Student: Which surface of the target does this nanobody cover? The target is an ester cyclase from Microbacteriaceae.

Target sequence: MSDEENFELVRRFNQVPGKDLSVLDELVAPDFVVHGGNGLEVRGRESWRQFLLTAGEQFQGEDVESGIDELIGNGDLVAERWWIRTPVGIRRGITLHRVADGKLQEDWVVFEDIPADGATPPAAAS

Starting nanobody: QVQLVESGGGLVQPGGSLRLSCAASGIFDNILLSGWYRQAPGKQRELVARSNFFGATKYADSVKGRFTISRDNDKSTVYLQMNSLKPEDTAVYYCNIHTYSREENTFEESWGQGTQVTVSS

Modelled complex:
């Protein structure tokens, strides 16, 4: 797939939390793996769906905003620099996505958390 | 299987403080969601405080500013600091923890047995 096709896949993936989770069947492989940092590793699309329903609640609700500051493609890889703003603060991170067969196969995530009282994020989408 | 050991309840005078502890043990790598619920006699169980893996917290309006949820990852223990206690805080308090085990690729919700908090004038 082209870099732009891979970028669109990543953009759609970022819109899934708080929405219709059945779209994951189109976006990620059955054996999708997320390496989330701090020892988090979620294996399988169904396990990722369960993760979004439980620990991913900060990605849900009307008071959550998010944005992508940068997408860089190289072959099957997409590097994404992103942020999420919630009532309690801002998370900024980088994810490396591996794509194959039109679907996300594997994510490696690193991030930092910035408390609300100490941070103003860059302007981004709403 | 994840097991929870709650402690820190008891009898206290109005205006006093208690610290509840909930130690999780068993096979897991992460505590994804942790919280405290309470149930007074004849009432429905209600959320008191909750914290997710990313540090976001939620509190019942009746306890905001008085109660603080926290945790110690090294000890796999979740705490509820309860200050300025009132008679209406009297209830059985339950720890609720969602864990993930990478090795088993499993999610597990666990509840504590409950610990009584009594605030009497």
């Amino acid at each position: 797939m082209s870099d732009e096709e891979n970028f669109e896949l990543v953009r759609r993936f970022n819109q899934v939390p708080g929405k219709d989770l059945s779209v994951l069947d189109e976006l990620v492989a059955p054996d999708f793996v997320v390496h989330g940092g701090n020892g988090l590793e979620v294996r399988g699309r169904e396990s990722w769906r369960q993760f979004l329903l439980t620990a991913g609640e900060q990605f849900q609700g009307e008071d959550v905003e998010s944005g992508i500051d940068e997408l860089i493609g190289n072959g099957d890889l997409v590097a994404e620099r992103w942020w999420i703003r919630t009532p309690v603060g801002i998370r900024r991170g980088i994810t490396l996505h591996r794509v194959a067969d039109g679907k996300l196969q594997e994510d490696w995530v690193v991030f930092e958390d910035i408390p609300a009282d100490g941070a103003t994020p860059p302007a981004a989408a709403s | 299987q994840v097991q929870l050991v709650e402690s820190g309840g008891g009898l206290v005078q109005p205006g006093g403080s208690l610290r509840l502890s909930c130690a999780a043990s068993g096979i897991f790598d992460n505590i994804l969601l942790s919280g405290w619920y309470r149930q007074a006699p004849g009432k429905q169980r209600e959320l008191v405080a909750r914290s997710n893996f990313f540090g976001a917290t939620k509190y019942a309006d009746s306890v905001k500013g008085r109660f603080t949820i926290s945790r110690d990852n090294d000890k796999s223990t979740v705490y509820l600091q309860m200050n300025s206690l009132k008679p209406e805080d009297t209830a059985v308090y339950y720890c609720n923890i969602h864990t993930y085990s990478r090795e088993e690729n499993t999610f597990e919700e666990s509840w504590g047995q409950g610990t009584q908090v009594t605030v009497s004038s």

Tutor: It covers a strand, target L40 to R43, and a helix carrying target S47, Q50 and F51, and extends to target E57, F59 and R91. Numbering is sequential along each chain, not by an antibody scheme. All structures and outcomes here are computed, not measured.

Student: What does the first step, N30S/F53M/Y100E, do to the binder?

Tutor: It ranks lower than the start. Binder F53 lay against target L40, and binder Y100 against target E41 and V42. Losing these rings may matter, but the variant cannot be placed reliably.

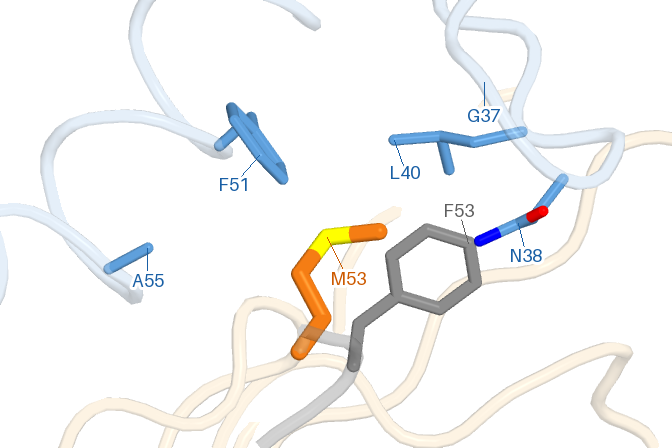
F53M near target L40 and F51, with the old side chain gray, the new one orange and target residues blue. Here and below, any dashes link polar atoms that lie close in one sampled model; the discussion ignores those that don't recur across predictions.

Student: And F54Q/R102K/F107V?

Tutor: Predicted binding is reduced, so the start remains the working design. Both phenylalanines touched target F51, and binder R102 formed a salt bridge with target E41. Lost hydrophobic cover is plausible, though the new pose is uncertain.

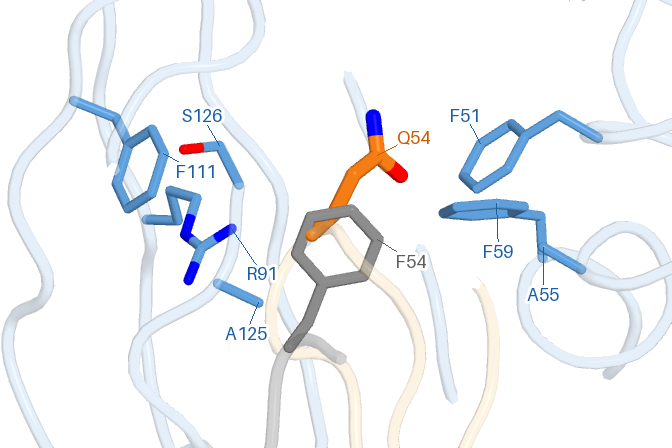
F54Q beside target F51, F59, R91 and F111.

Student: What about N30V/F53Y/Y100F?

Tutor: It is far superior by the score and becomes the working design. Binder V30 settles against target G39 and L40, which asparagine only grazed. Binder Y53 adds target F51 and a backbone hydrogen bond to target R91, while binder F100 trades a hydrogen bond for contact with target L40. Fuller nonpolar packing probably helps, but the mutations share the credit.

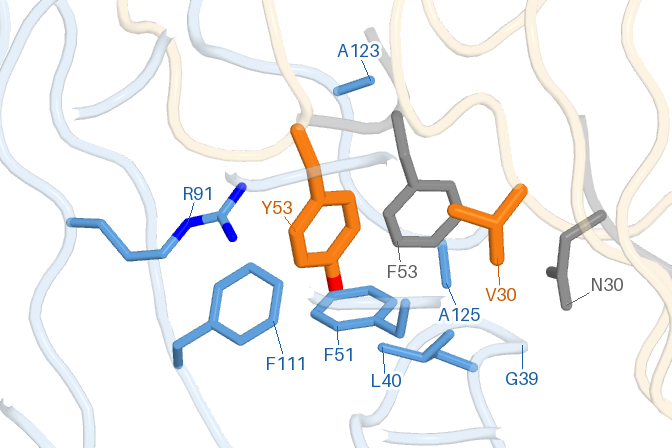
F53Y and N30V with target G39, L40, F51 and R91.

Student: How does L32F/G55S fare?

Tutor: It ranks far lower. Binder F32 keeps leucine's contacts with target F51 and T54 and adds target A55, while binder S55, like glycine, hardly engages. These contacts don't explain so large a drop.

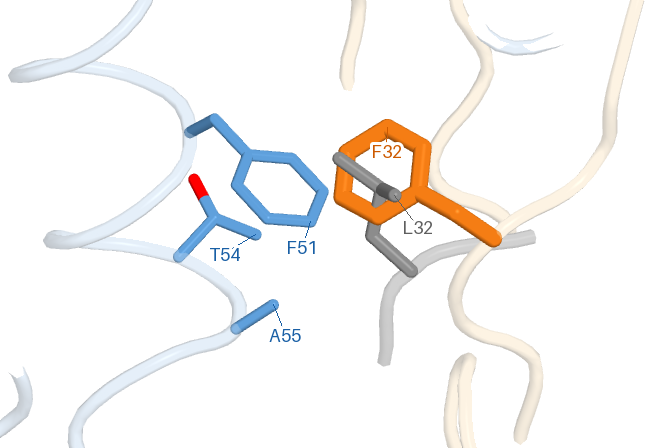
L32F against target F51, T54 and A55.

Student: And D29M/F54L/A56S?

Tutor: It is predicted to destabilize the complex. Binder M29 loses target G39, and binder L54 exchanges target F51 and I84 for target Q58 and R91. Binder S56 gains a hydrogen bond to target T86, perhaps too little to repay the lost nonpolar contact.

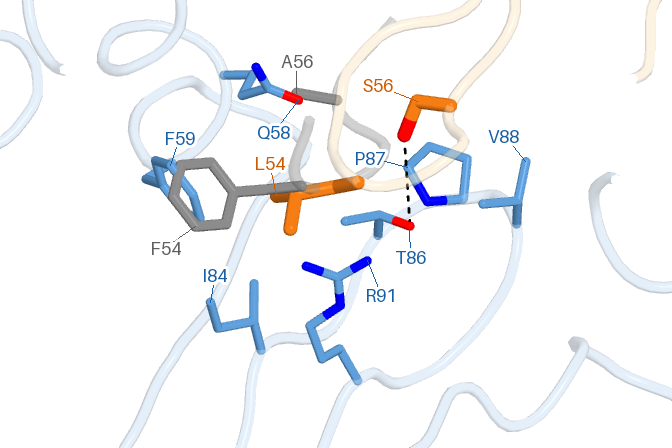
F54L and A56S among target Q58, F59, I84, T86 and R91.

Student: What comes of T57Q/E103D/F107N?

Tutor: Predicted binding is improved, and all three carry forward. Binder F107 rested on the target helix; asparagine instead hydrogen-bonds to target T54 and the backbone of target Q50. That polar pairing is the likeliest reason, since binder positions 57 and 103 stay peripheral, but it isn't isolated.

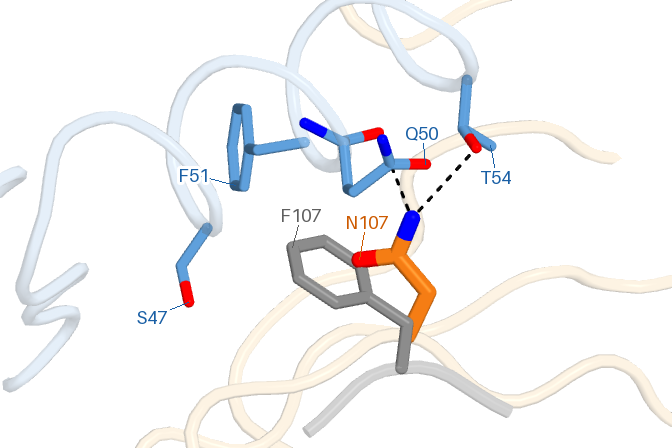
F107N beside target S47, Q50, F51 and T54.

Student: And N52S/K58Q/N105E?

Tutor: It is far inferior by the score. Binder S52 still bonds to the backbone of target A55, and binder position 58 makes little contact. But binder E105 forfeits asparagine's hydrogen bonds to target R43 and S47, possibly because glutamate is longer and its side chain cannot donate one.

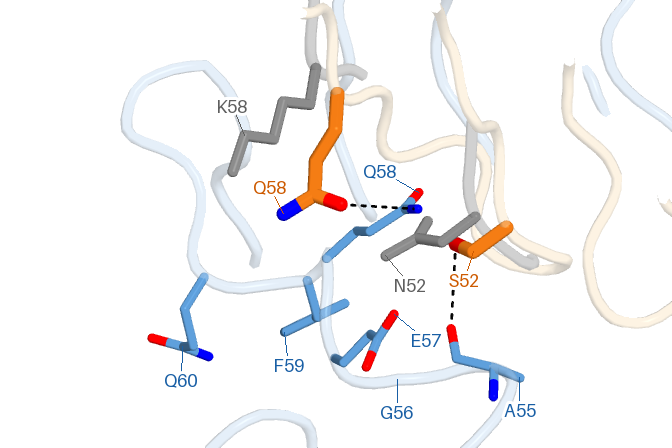
N52S and K58Q near target A55, E57 and Q58.

Student: What does R102S/D103E do?

Tutor: It ranks higher and becomes the working design. Binder S102 keeps arginine's hydrogen bonds to target G39 and R43 and adds one to the backbone of target E41. A short hydroxyl may fit this strand's edge better, though restoring binder E103, which only skims target R43, could contribute.

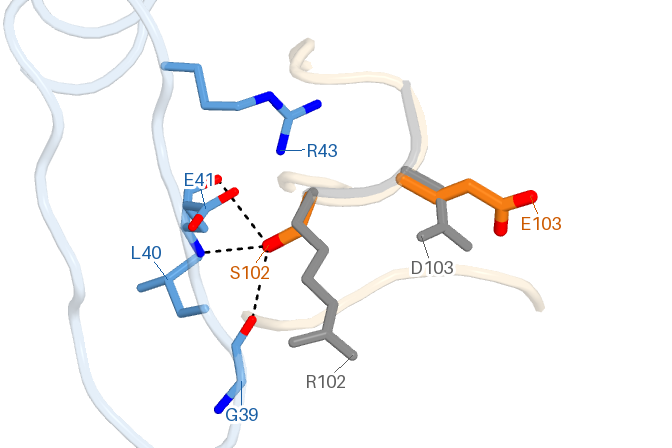
R102S and D103E along target G39, E41 and R43.

Student: And D29N/G55H/N107D?

Tutor: Predicted binding is essentially unchanged, so the working design stays. Binder N29 gains hydrogen bonds to target N38 and G39, and binder H55 bonds to target R91 and D113 instead of target T86. Binder D107 loses the bond to target Q50. Gains and losses may cancel.

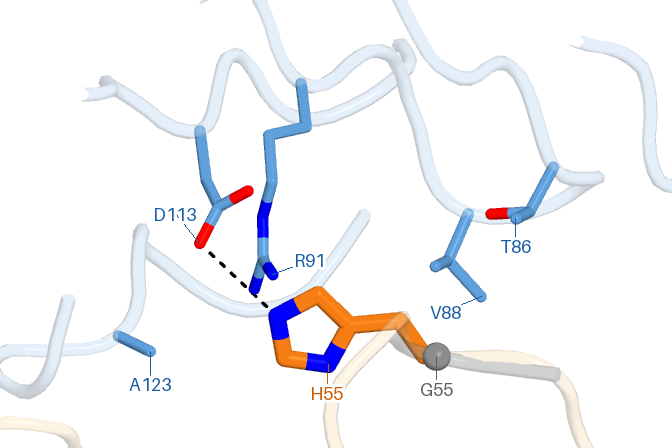
G55H near target T86, V88, R91 and D113.

Student: How about D29N/F54L/F100R?

Tutor: It ranks lower, and the pose shifts. Binder N29 and R100 bond to the target's backbone, but both leave target L40. The arginine also gives up target F51, and binder L54 loses target F59. The new bonds seem poor substitutes for aromatic packing.

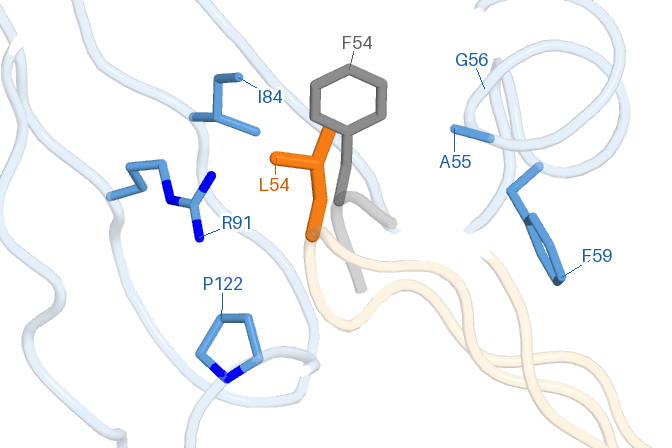
F54L with target A55, F59, I84 and R91.

Student: And F100Y/S102R/N107F?

Tutor: Predicted binding is greatly reduced. These mutations restore the starting residues. Binder Y100 bonds to target E41 but leaves target F51, binder R102 loses serine's bond to target E41, and binder F107 drops the bonds to target Q50 and T54. Together, they appear to undo earlier gains.

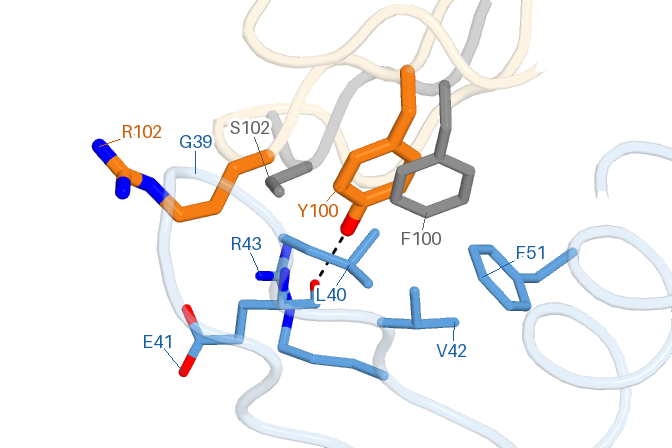
F100Y and S102R beside target L40, E41, R43 and F51.

Student: What happens with D29S/Y53W?

Tutor: It ranks about level and isn't kept. Binder W53 preserves tyrosine's contacts and adds target F111, while binder S29 eases away from target L40. There seems to be room for a larger ring, without a net gain in this pairing.

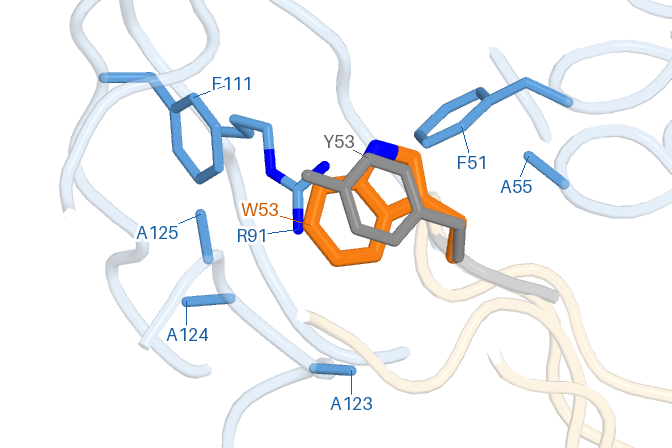
Y53W among target F51, A55, R91 and F111.

Student: And F54L/F100D/N105L?

Tutor: This step is predicted to destabilize the complex severely. No dependable pose emerges, so I can only infer why: it removes the ring on target F59, puts charge where target L40, V42 and F51 were covered, and deletes the amide beside target R43 and S47.

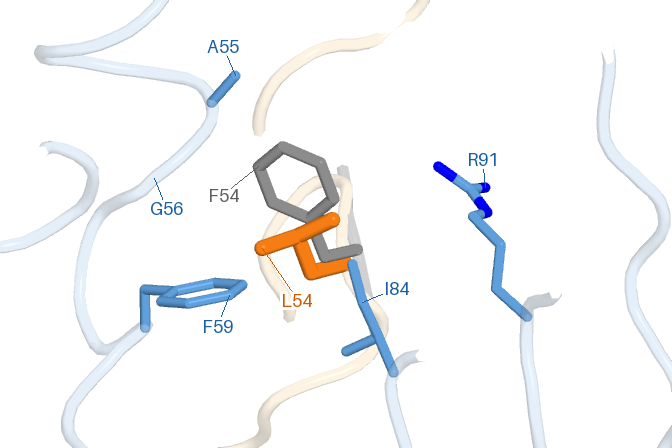
F54L, laid onto the earlier design's pose, near target F59 and I84.

Student: What about L32V/N52A?

Tutor: It ranks far lower. Binder V32 keeps leucine's partners, but binder A52 loses the hydrogen bonds to the backbone of target A55 and E57. The pose moves and binder Y53 leaves target F51, suggesting that the asparagine helps position CDR2.

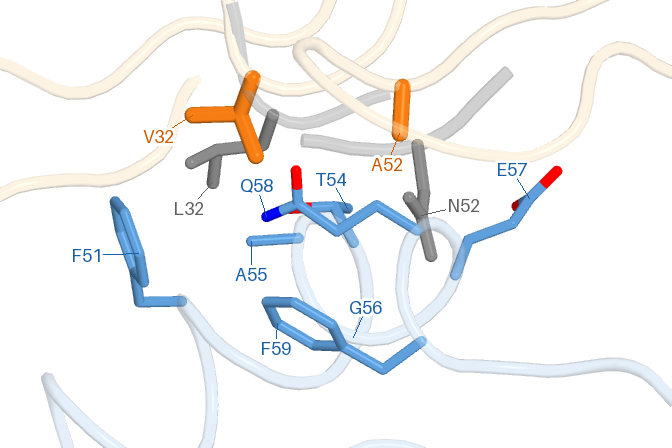
N52A and L32V with target F51, T54, A55 and E57.

Student: And R50A/F54Y/K58L?

Tutor: It is far inferior by the score, with no trustworthy pose. Binder R50 had a salt bridge with target E57, and binder K58 touched target Q58. Losing those charges, or adding a hydroxyl near target F59 and I84, could be responsible.

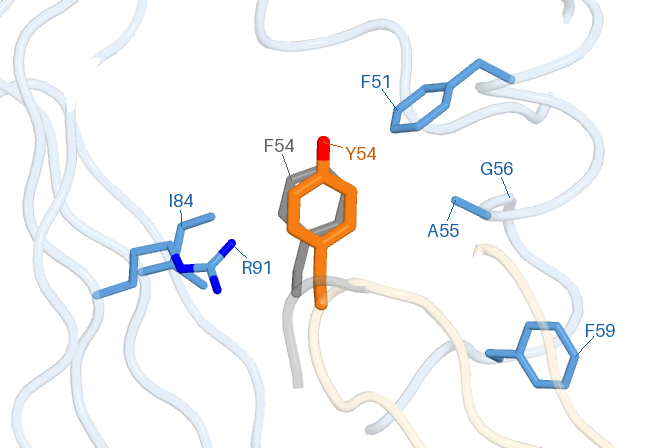
F54Y near target A55, G56, F59 and I84.

Student: How does D29M/N105Q/N107Q do?

Tutor: Predicted binding is reduced. Binder Q107 keeps asparagine's bonds, but binder M29 leaves target L40, and binder Q105 swaps target S47 for target E41 and V42. The longer amide may bridge strand and helix less well.

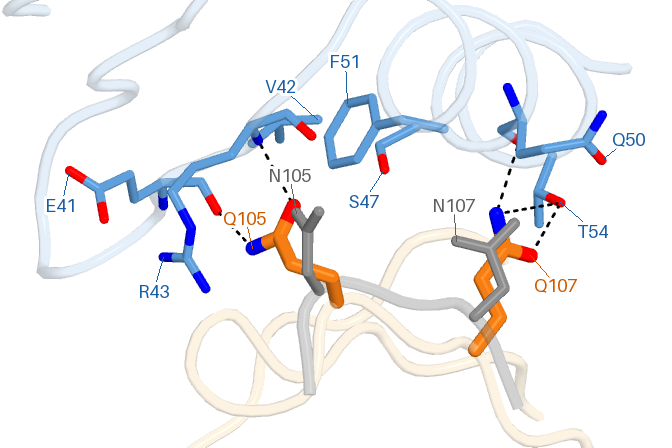
N105Q and N107Q beside target E41, R43, S47, Q50 and T54.

Student: Which design is best overall?

Tutor: The one carrying N30V/F53Y/T57Q/Y100F/R102S/F107N, with binder E103 as it began. It ranks far above the start, and its interface is confidently predicted.

Final nanobody: QVQLVESGGGLVQPGGSLRLSCAASGIFDVILLSGWYRQAPGKQRELVARSNYFGAQKYADSVKGRFTISRDNDKSTVYLQMNSLKPEDTAVYYCNIHTFSSEENTNEESWGQGTQVTVSS

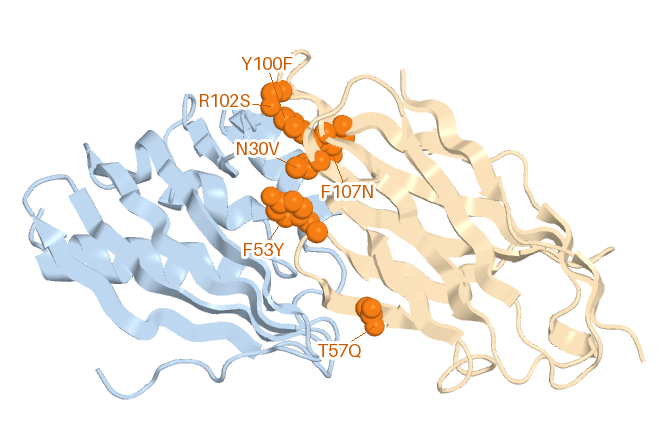
The final complex, with the target pale blue, the binder pale orange and side chains that differ from the start as orange spheres.

Student: So what does this target want from a binder?

Tutor: The predictions favor a nonpolar center: binder V30, L32 and F100 and an aromatic at binder position 53 around target L40 and F51, with binder F54 on target F59 and I84. Around it they favor short polar side chains that reach the target's backbone, namely binder N52, S102, N105 and N107, with binder R50 retained opposite target E57.

Because the mutations came in groups, each preference is an inference. The predictions argue against charge at binder position 100, replacing binder F54, shortening binder N52, lengthening binder N105, and giving up central packing for extra hydrogen bonds.